# Nanobody replacements against an anti-sigma factor antagonist

The target is an anti-sigma factor antagonist from Rhodospirillales.

Target sequence: MNYKTEIADGTTTVEVTGRFTFGDHSSFRKLIEEVRGHDSSTLVLNIAGVDFIDSAGLGMLLLARDEGEKTNTTVVLRGAQGQVKRMLEVARFDTLFKLED

Starting nanobody, numbered sequentially along its chain: QVQLQESGGGLVQPGGSLRLSCAASGGTDEVVAMSWVRQAPGEGREWVSSILPFVNYAFYADSVKGRFTIARDNVKNTLYLLMDSLKSDDTAVYYCAKLSLGPDGEIVEHWGQGTQVTVSS

All structures and changes in binding described here are computed predictions, unconfirmed by measurement.

## Tyr57Phe

The binder's Tyr57, in CDR2, lies against target Leu62 and hydrogen-bonds to target Arg65. What happens when it loses its hydroxyl?

The replacement is predicted to improve binding and is carried forward. Phe57 keeps target Leu62 and adds Leu96, suggesting that a purely nonpolar ring suits these leucines well enough to outweigh the lost hydrogen bond. Elsewhere, binder Leu101 gains target Met87, while binder Glu109 loses its salt bridge to target Arg86.

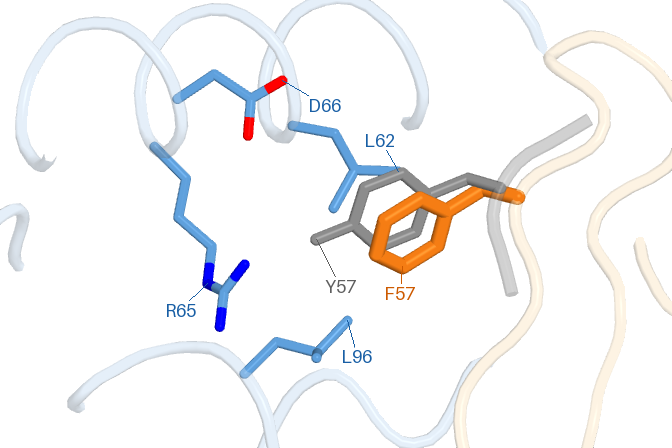
Tyr57Phe, with the old side chain gray, the new one orange, and target Leu62, Arg65, Asp66 and Leu96 blue. These views use one predicted model apiece and draw its polar contacts as dashes; the text counts only contacts that most of the models share.

## Leu52Ile

Binder Leu52, also in CDR2, rests on target Phe93. Does moving its branch point matter?

Predicted binding is about the same, so Leu52 stays. Ile52 only grazes target Leu62 and Phe93, and binder Ile107 loses target Val90. Similar size and hydrophobicity may be enough here.

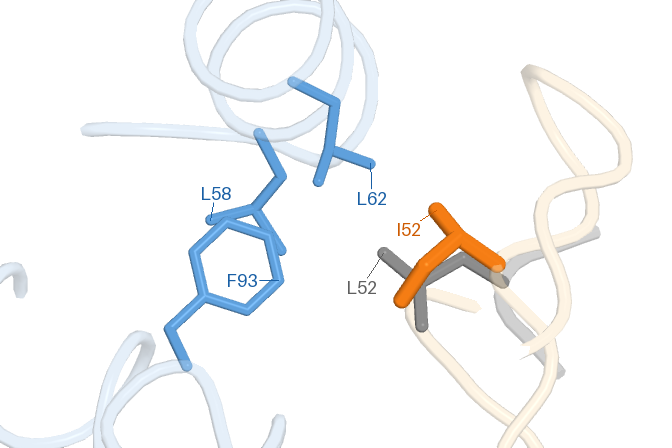
Leu52Ile beside target Leu58, Leu62 and Phe93.

## Phe54Leu/Ile107Val

Binder Phe54, in CDR2, touches target Phe22, Ser55 and Ala56, while Ile107, in CDR3, touches target Met87 and Val90. What comes of shrinking both?

The pair is predicted to improve binding and becomes the best design so far. Leu54 keeps target Ser55 and Ala56, and Val107 meets target Arg86 and Met87. Binder Leu99 and Glu109 gain target Ala91 and Val90, respectively. Smaller side chains may let the loops settle closer, though neither replacement can be credited alone.

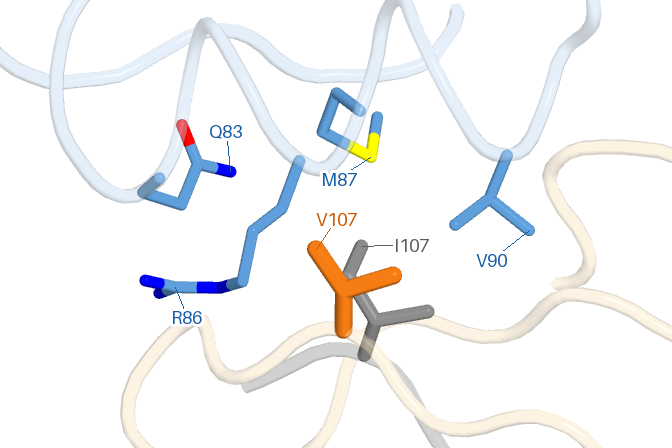
Ile107Val beside target Gln83, Arg86, Met87 and Val90.

## Leu52Phe/Gly105Ala

Binder Leu52 now contacts target Leu58 and Phe93, and Gly105, in CDR3, brushes target Phe52 and Gln83. How does enlarging both fare?

It is predicted to impair binding greatly, and the variant is set aside. No reliable bound arrangement emerges, so its contacts are unknown. The ring may crowd the hydrophobic patch, or CDR3 may need glycine's backbone freedom.

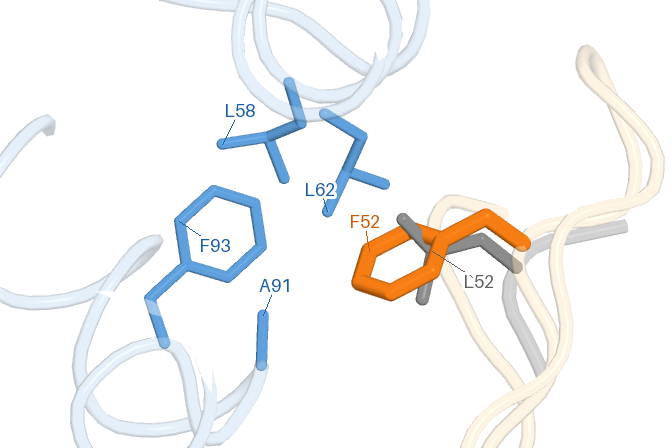
Leu52Phe among target Leu58, Leu62, Ala91 and Phe93.

## Val32Tyr/Phe59Leu

The binder's Val32, in CDR1, touches target Met87, and its Phe59, in CDR2, touches target Arg92 and Leu96. What if one gains a ring and the other loses one?

This variant is predicted to impair binding severely and is dropped. It cannot be placed on the target with confidence. Tyrosine could be too large beside Met87, or leucine could cover too little of the surface under Phe59.

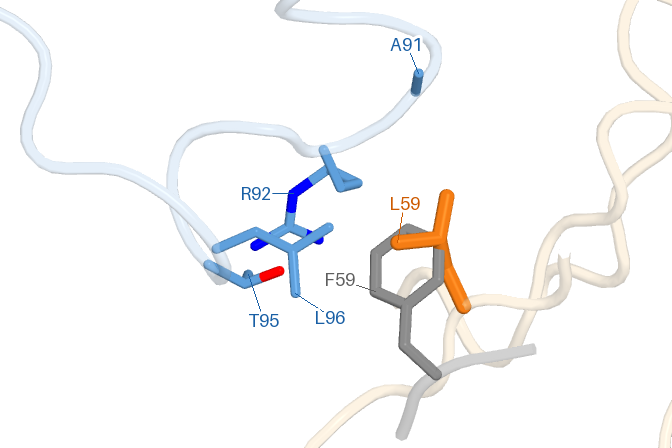
Phe59Leu with target Ala91, Arg92, Thr95 and Leu96.

## Val31Gln/Leu101Asp

Binder Val31, in CDR1, skims target Ser55, while Leu101, in CDR3, lies against target Asp54 and Met87. What do polar side chains do here?

They are predicted to impair binding greatly, and neither is kept. The modelled complex is too uncertain to read. Asp101 would trade a hydrophobic contact for a negative charge near target Asp54, a plausible cause, although Gln31 may contribute.

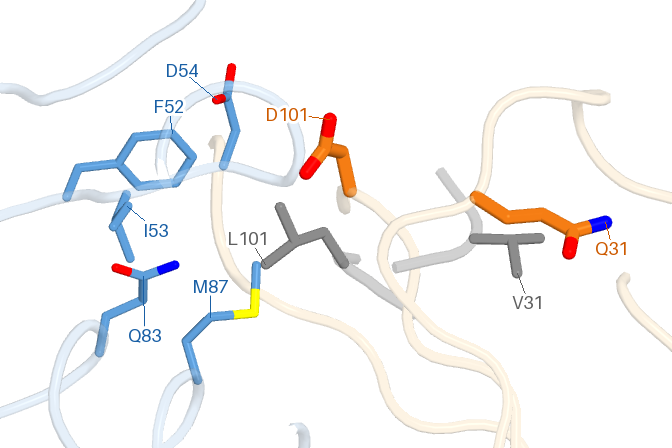
Val31Gln/Leu101Asp with target Phe52, Ile53, Asp54, Gln83 and Met87.

## Phe57Leu/Val107Trp

Binder Phe57 spans target Leu62 and Leu96, and binder Val107 sits against target Arg86 and Met87. How does trimming the first and enlarging the second turn out?

The pair is predicted to impair binding sharply and is discarded, with no dependable placement on the target. Tryptophan may not fit against the target helix, and leucine may fall short of bridging the two target leucines.

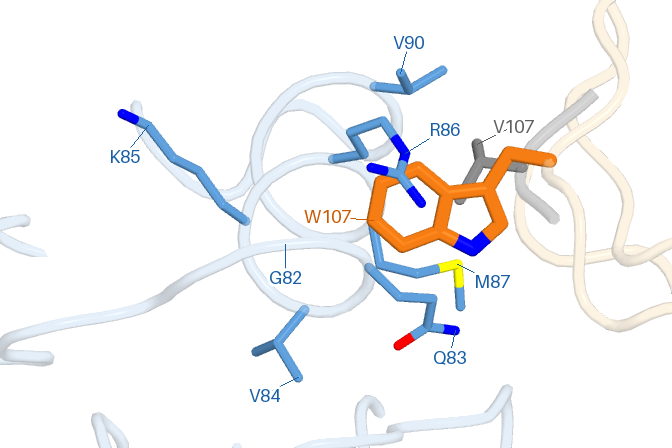
Val107Trp overlaid on the earlier design's pose, near target Gln83, Arg86, Met87 and Val90.

## Val32Ile

Binder Val32 contacts target Met87. What difference does one extra carbon make?

It is predicted to impair binding, so valine stays. Ile32 still touches Met87, but binder Leu99 loses target Ala91 and binder Glu109 loses target Val90. The added bulk may hold CDR3 away from that helix, showing how a conservative replacement can affect another loop.

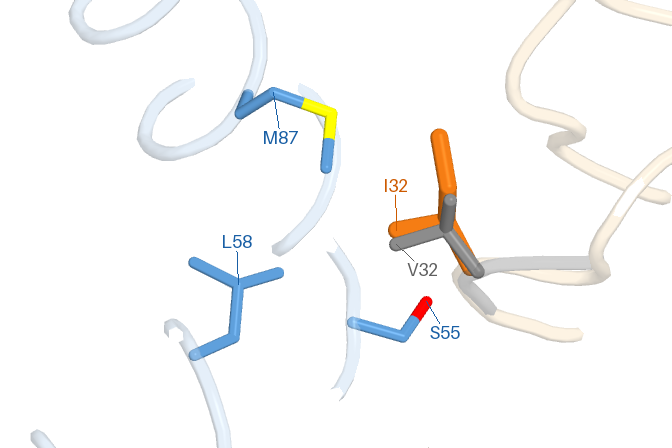
Val32Ile beside target Ser55, Leu58 and Met87.

## Leu54Glu/Leu99Ile

Binder Leu54 touches target Ser55 and Ala56, and Leu99, in CDR3, touches target Val90 and Ala91. What follows from charging one and reshaping the other?

Binding is predicted to be essentially unchanged, and the best design so far stands. Glu54 retains only target Ser55, and Ile99 only target Val90. The lost alanine contacts may matter little, or the two replacements may offset each other.

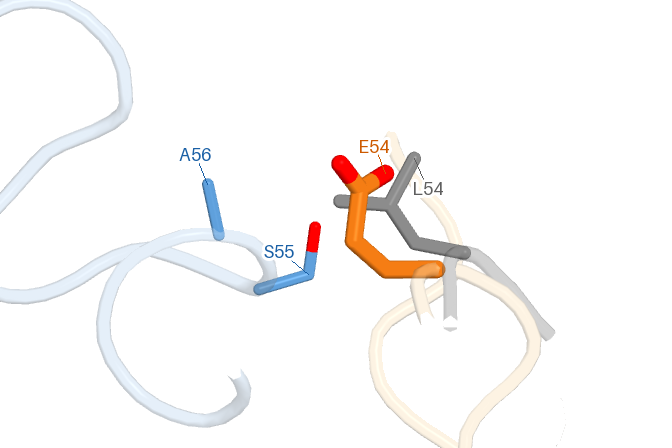
Leu54Glu next to target Ser55 and Ala56.

## Glu30Arg

Binder Glu30, in CDR1, hydrogen-bonds to the backbone and side chain of target Ser55, close to the like charge of target Asp54. What does reversing its charge do?

The reversal is predicted to impair binding greatly, so Glu30 remains. The variant has no well-defined bound position. Arginine might attract Asp54, but its longer side chain cannot accept hydrogen bonds as a carboxylate does. The bonds to Ser55 probably matter more than the repulsion.

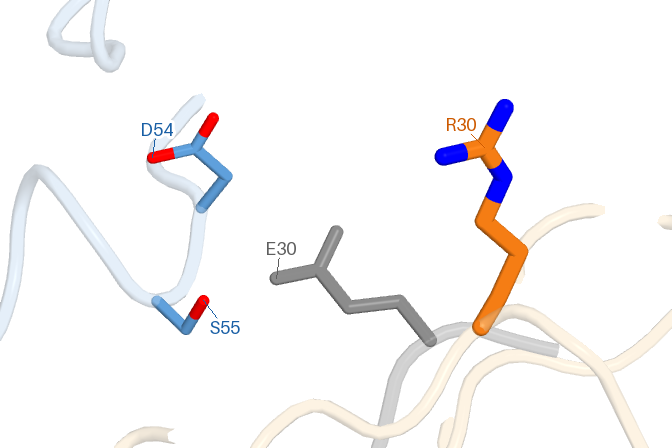
Glu30Arg next to target Asp54 and Ser55.

## Gly105Asn/Glu106Leu

Binder Gly105 lightly touches target Phe52 and Gln83, and its neighbor Glu106 makes no lasting target contact. How does the design respond to replacing both?

The variant is predicted to impair binding severely, yields no trustworthy complex and is dropped. The sparse original contacts do not explain this. A change in the shape of CDR3 is one possibility.

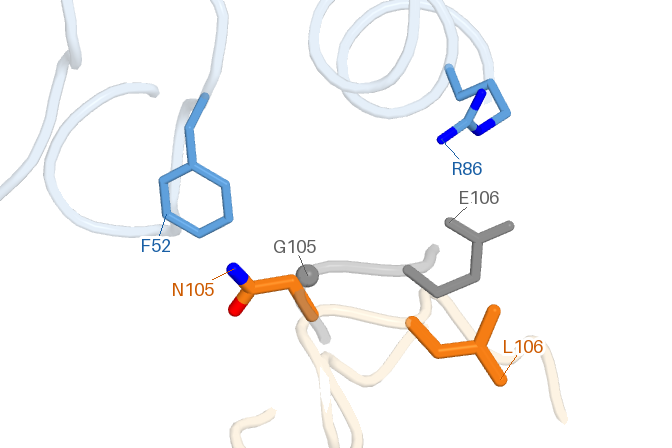
Gly105Asn/Glu106Leu superimposed on the earlier design's pose, with target Phe52 and Arg86.

## Val31Thr/Leu99Ala

Binder Val31 just reaches target Ser55, while binder Leu99 contacts target Val90 and Ala91. What results from a hydroxyl at the first position and a shorter side chain at the second?

Together they are predicted to improve binding, and both are carried forward. Thr31 still only grazes Ser55, and Ala99 keeps Val90 but loses Ala91, so the contacts offer no clear explanation. Alanine may ease crowding, or threonine may better suit a partly exposed edge.

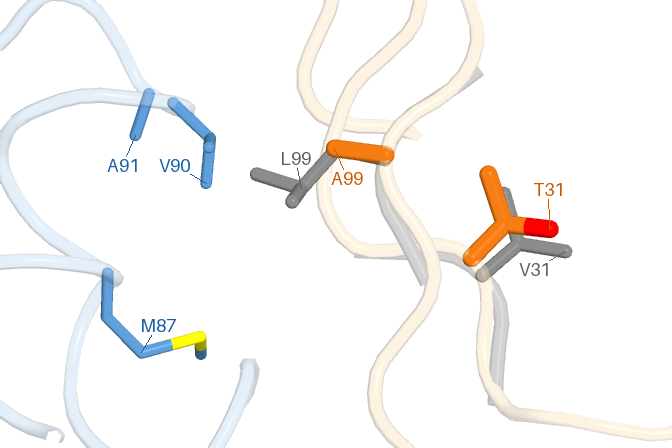
Val31Thr/Leu99Ala with target Met87, Val90 and Ala91.

## Val32Ile/Leu54Phe

Binder Val32 still meets target Met87, and binder Leu54 meets target Ser55 and Ala56. How do larger residues fare in the updated design?

They are predicted to impair binding greatly and are not kept. How this variant would dock is unresolved. Ile32 was already unfavorable alone, and Phe54 may add crowding, but the intervening changes at binder positions 31 and 99 cloud the comparison.

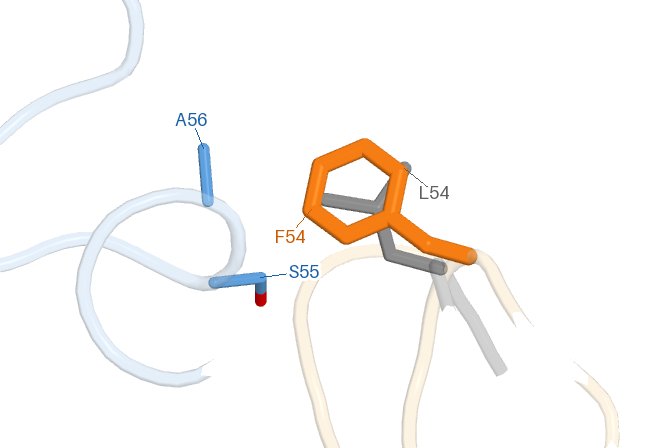
Leu54Phe laid over the earlier design's pose, beside target Ser55 and Ala56.

## Phe57Leu/Gly105Ile

Binder Phe57 lies on target Leu62 and Leu96, and binder Gly105 skims target Phe52 and Gln83. What if both become branched and aliphatic?

The combination is predicted to impair binding heavily and is rejected, with no reliable interface to inspect. Losing the ring could weaken hydrophobic contact, while isoleucine could restrict a turn that glycine permits. Neither effect is isolated.

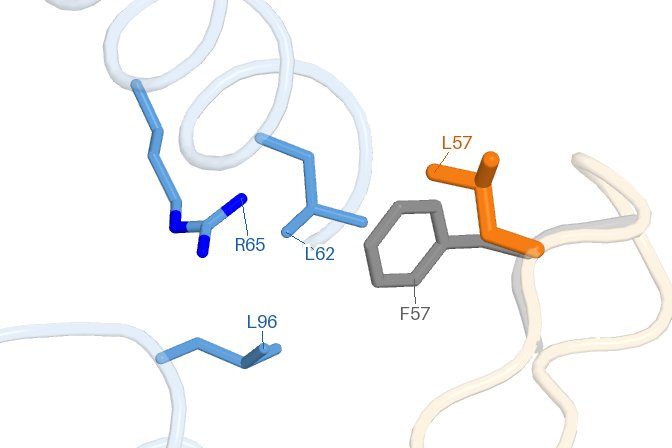
Phe57Leu overlaid on the earlier design's pose, with target Leu62, Arg65 and Leu96.

## Val107Phe

Binder Val107 now touches target Arg86, Met87 and Val90. What does an aromatic ring do on this helix face?

This single replacement is predicted to impair binding greatly, and valine is retained. No convincing complex is modelled. The space probably accommodates a compact side chain but not a ring, which also fits the variants carrying isoleucine, valine and tryptophan here.

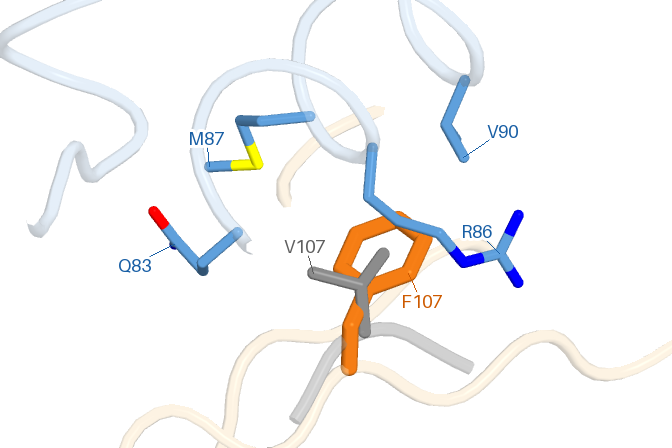
Val107Phe beside target Gln83, Arg86, Met87 and Val90.

## Phe57Pro/Leu101Arg

Binder Phe57 contacts target Leu62 and Leu96, while binder Leu101 contacts target Phe52, Asp54 and Met87. What do proline and a positive charge bring?

The pair is predicted to impair binding severely and is dropped, its placement uncertain. Proline removes the aromatic surface and may distort CDR2. Arginine, despite the nearby Asp54, may suit the target's phenylalanine and methionine less well than leucine does.

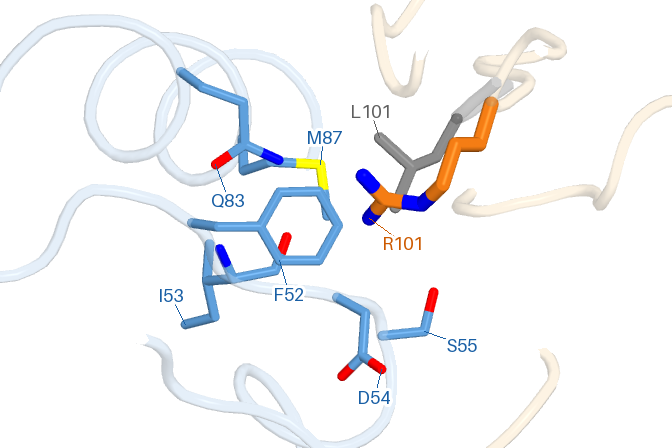
Leu101Arg superimposed on the earlier design's pose, near target Phe52, Asp54, Gln83 and Met87.

## Thr31Arg/Val32Leu

Binder Thr31 brushes target Ser55, and binder Val32 rests on target Met87. What happens when both side chains lengthen?

Lengthening them is predicted to impair binding greatly, so neither replacement is kept. The new contacts cannot be assigned with confidence. Crowding by Leu32 would agree with every other enlargement at that position, though Arg31 could also be responsible.

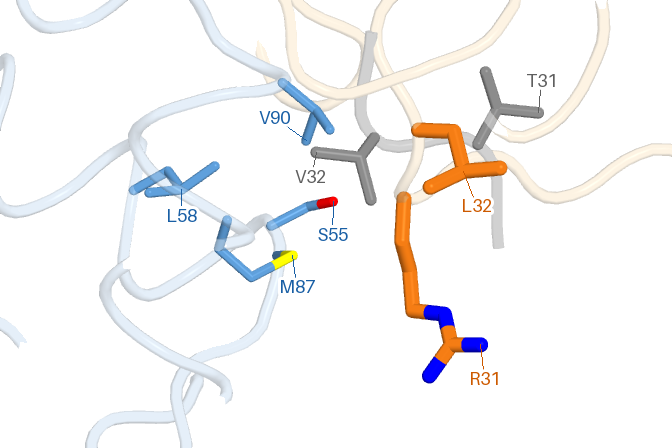
Thr31Arg/Val32Leu laid over the earlier design's pose, with target Ser55, Leu58, Met87 and Val90.

## Leu54Phe/Phe57Ile

Binder Leu54 touches target Ser55 and Ala56, and binder Phe57 touches target Leu62 and Leu96. Does it matter which position carries the ring?

The exchange is predicted to impair binding and is not adopted. Phe54 reaches target Ser55, Leu58 and Gly59, but Ile57 loses Leu96 and hardly meets Leu62, and binder Leu52 loses target Phe93. The new contacts seem not to repay these hydrophobic losses.

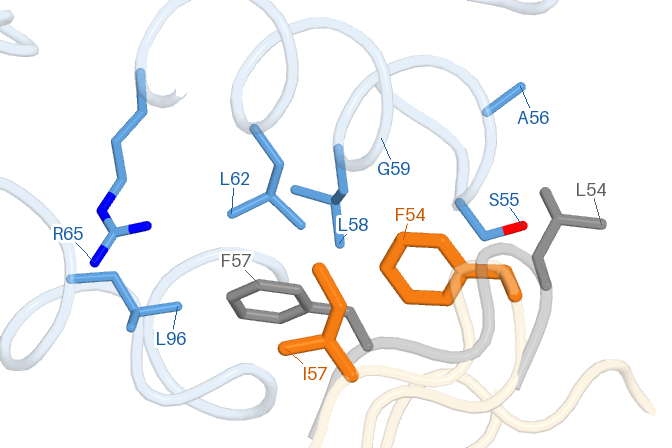
Leu54Phe/Phe57Ile with target Ser55, Ala56, Leu58, Gly59, Leu62, Arg65 and Leu96.

## The final design: Val31Thr/Phe54Leu/Tyr57Phe/Leu99Ala/Ile107Val

The best design overall is: QVQLQESGGGLVQPGGSLRLSCAASGGTDETVAMSWVRQAPGEGREWVSSILPLVNFAFYADSVKGRFTIARDNVKNTLYLLMDSLKSDDTAVYYCAKASLGPDGEVVEHWGQGTQVTVSS

It is predicted to bind far better than the starting nanobody, and its interface is modelled with confidence.

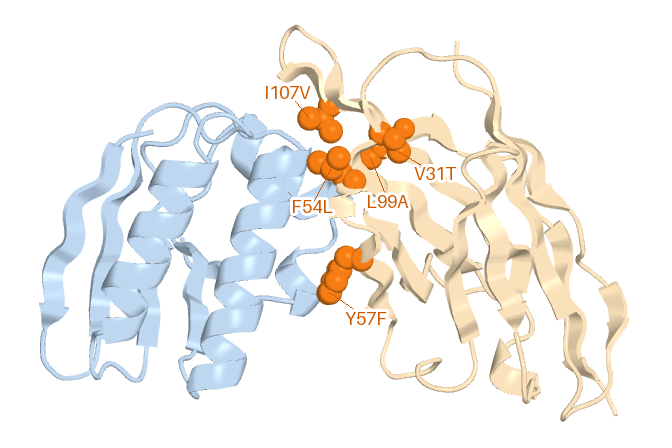
The final complex, with the target pale blue, the binder pale orange and side chains that differ from the start as orange spheres.

## What the predictions favor

Against target Leu62, Phe93 and Leu96, the predictions favor a hydrophobic CDR2, with phenylalanine at binder position 57 and leucine or isoleucine at 52. Binder Phe59 and framework Trp47 extend this surface over target Arg92 and Thr95, though neither is tested alone. Binder position 54 does well with leucine and tolerates glutamate in one pairing.

Along the target helix bearing Arg86, Met87 and Val90, they favor compact binder residues: Val32, Val107 and Ala99, the last tested only alongside Thr31. Binder Leu101 adds nonpolar contact with target Phe52 and Met87, and binder Glu30 supplies hydrogen bonds to target Ser55.

The clearest things to avoid in the binder are arginine at 30, extra bulk at 32 and a ring at 107. Paired replacements also argue, less directly, against charging position 101, removing the ring at 57 or 59, and replacing Gly105.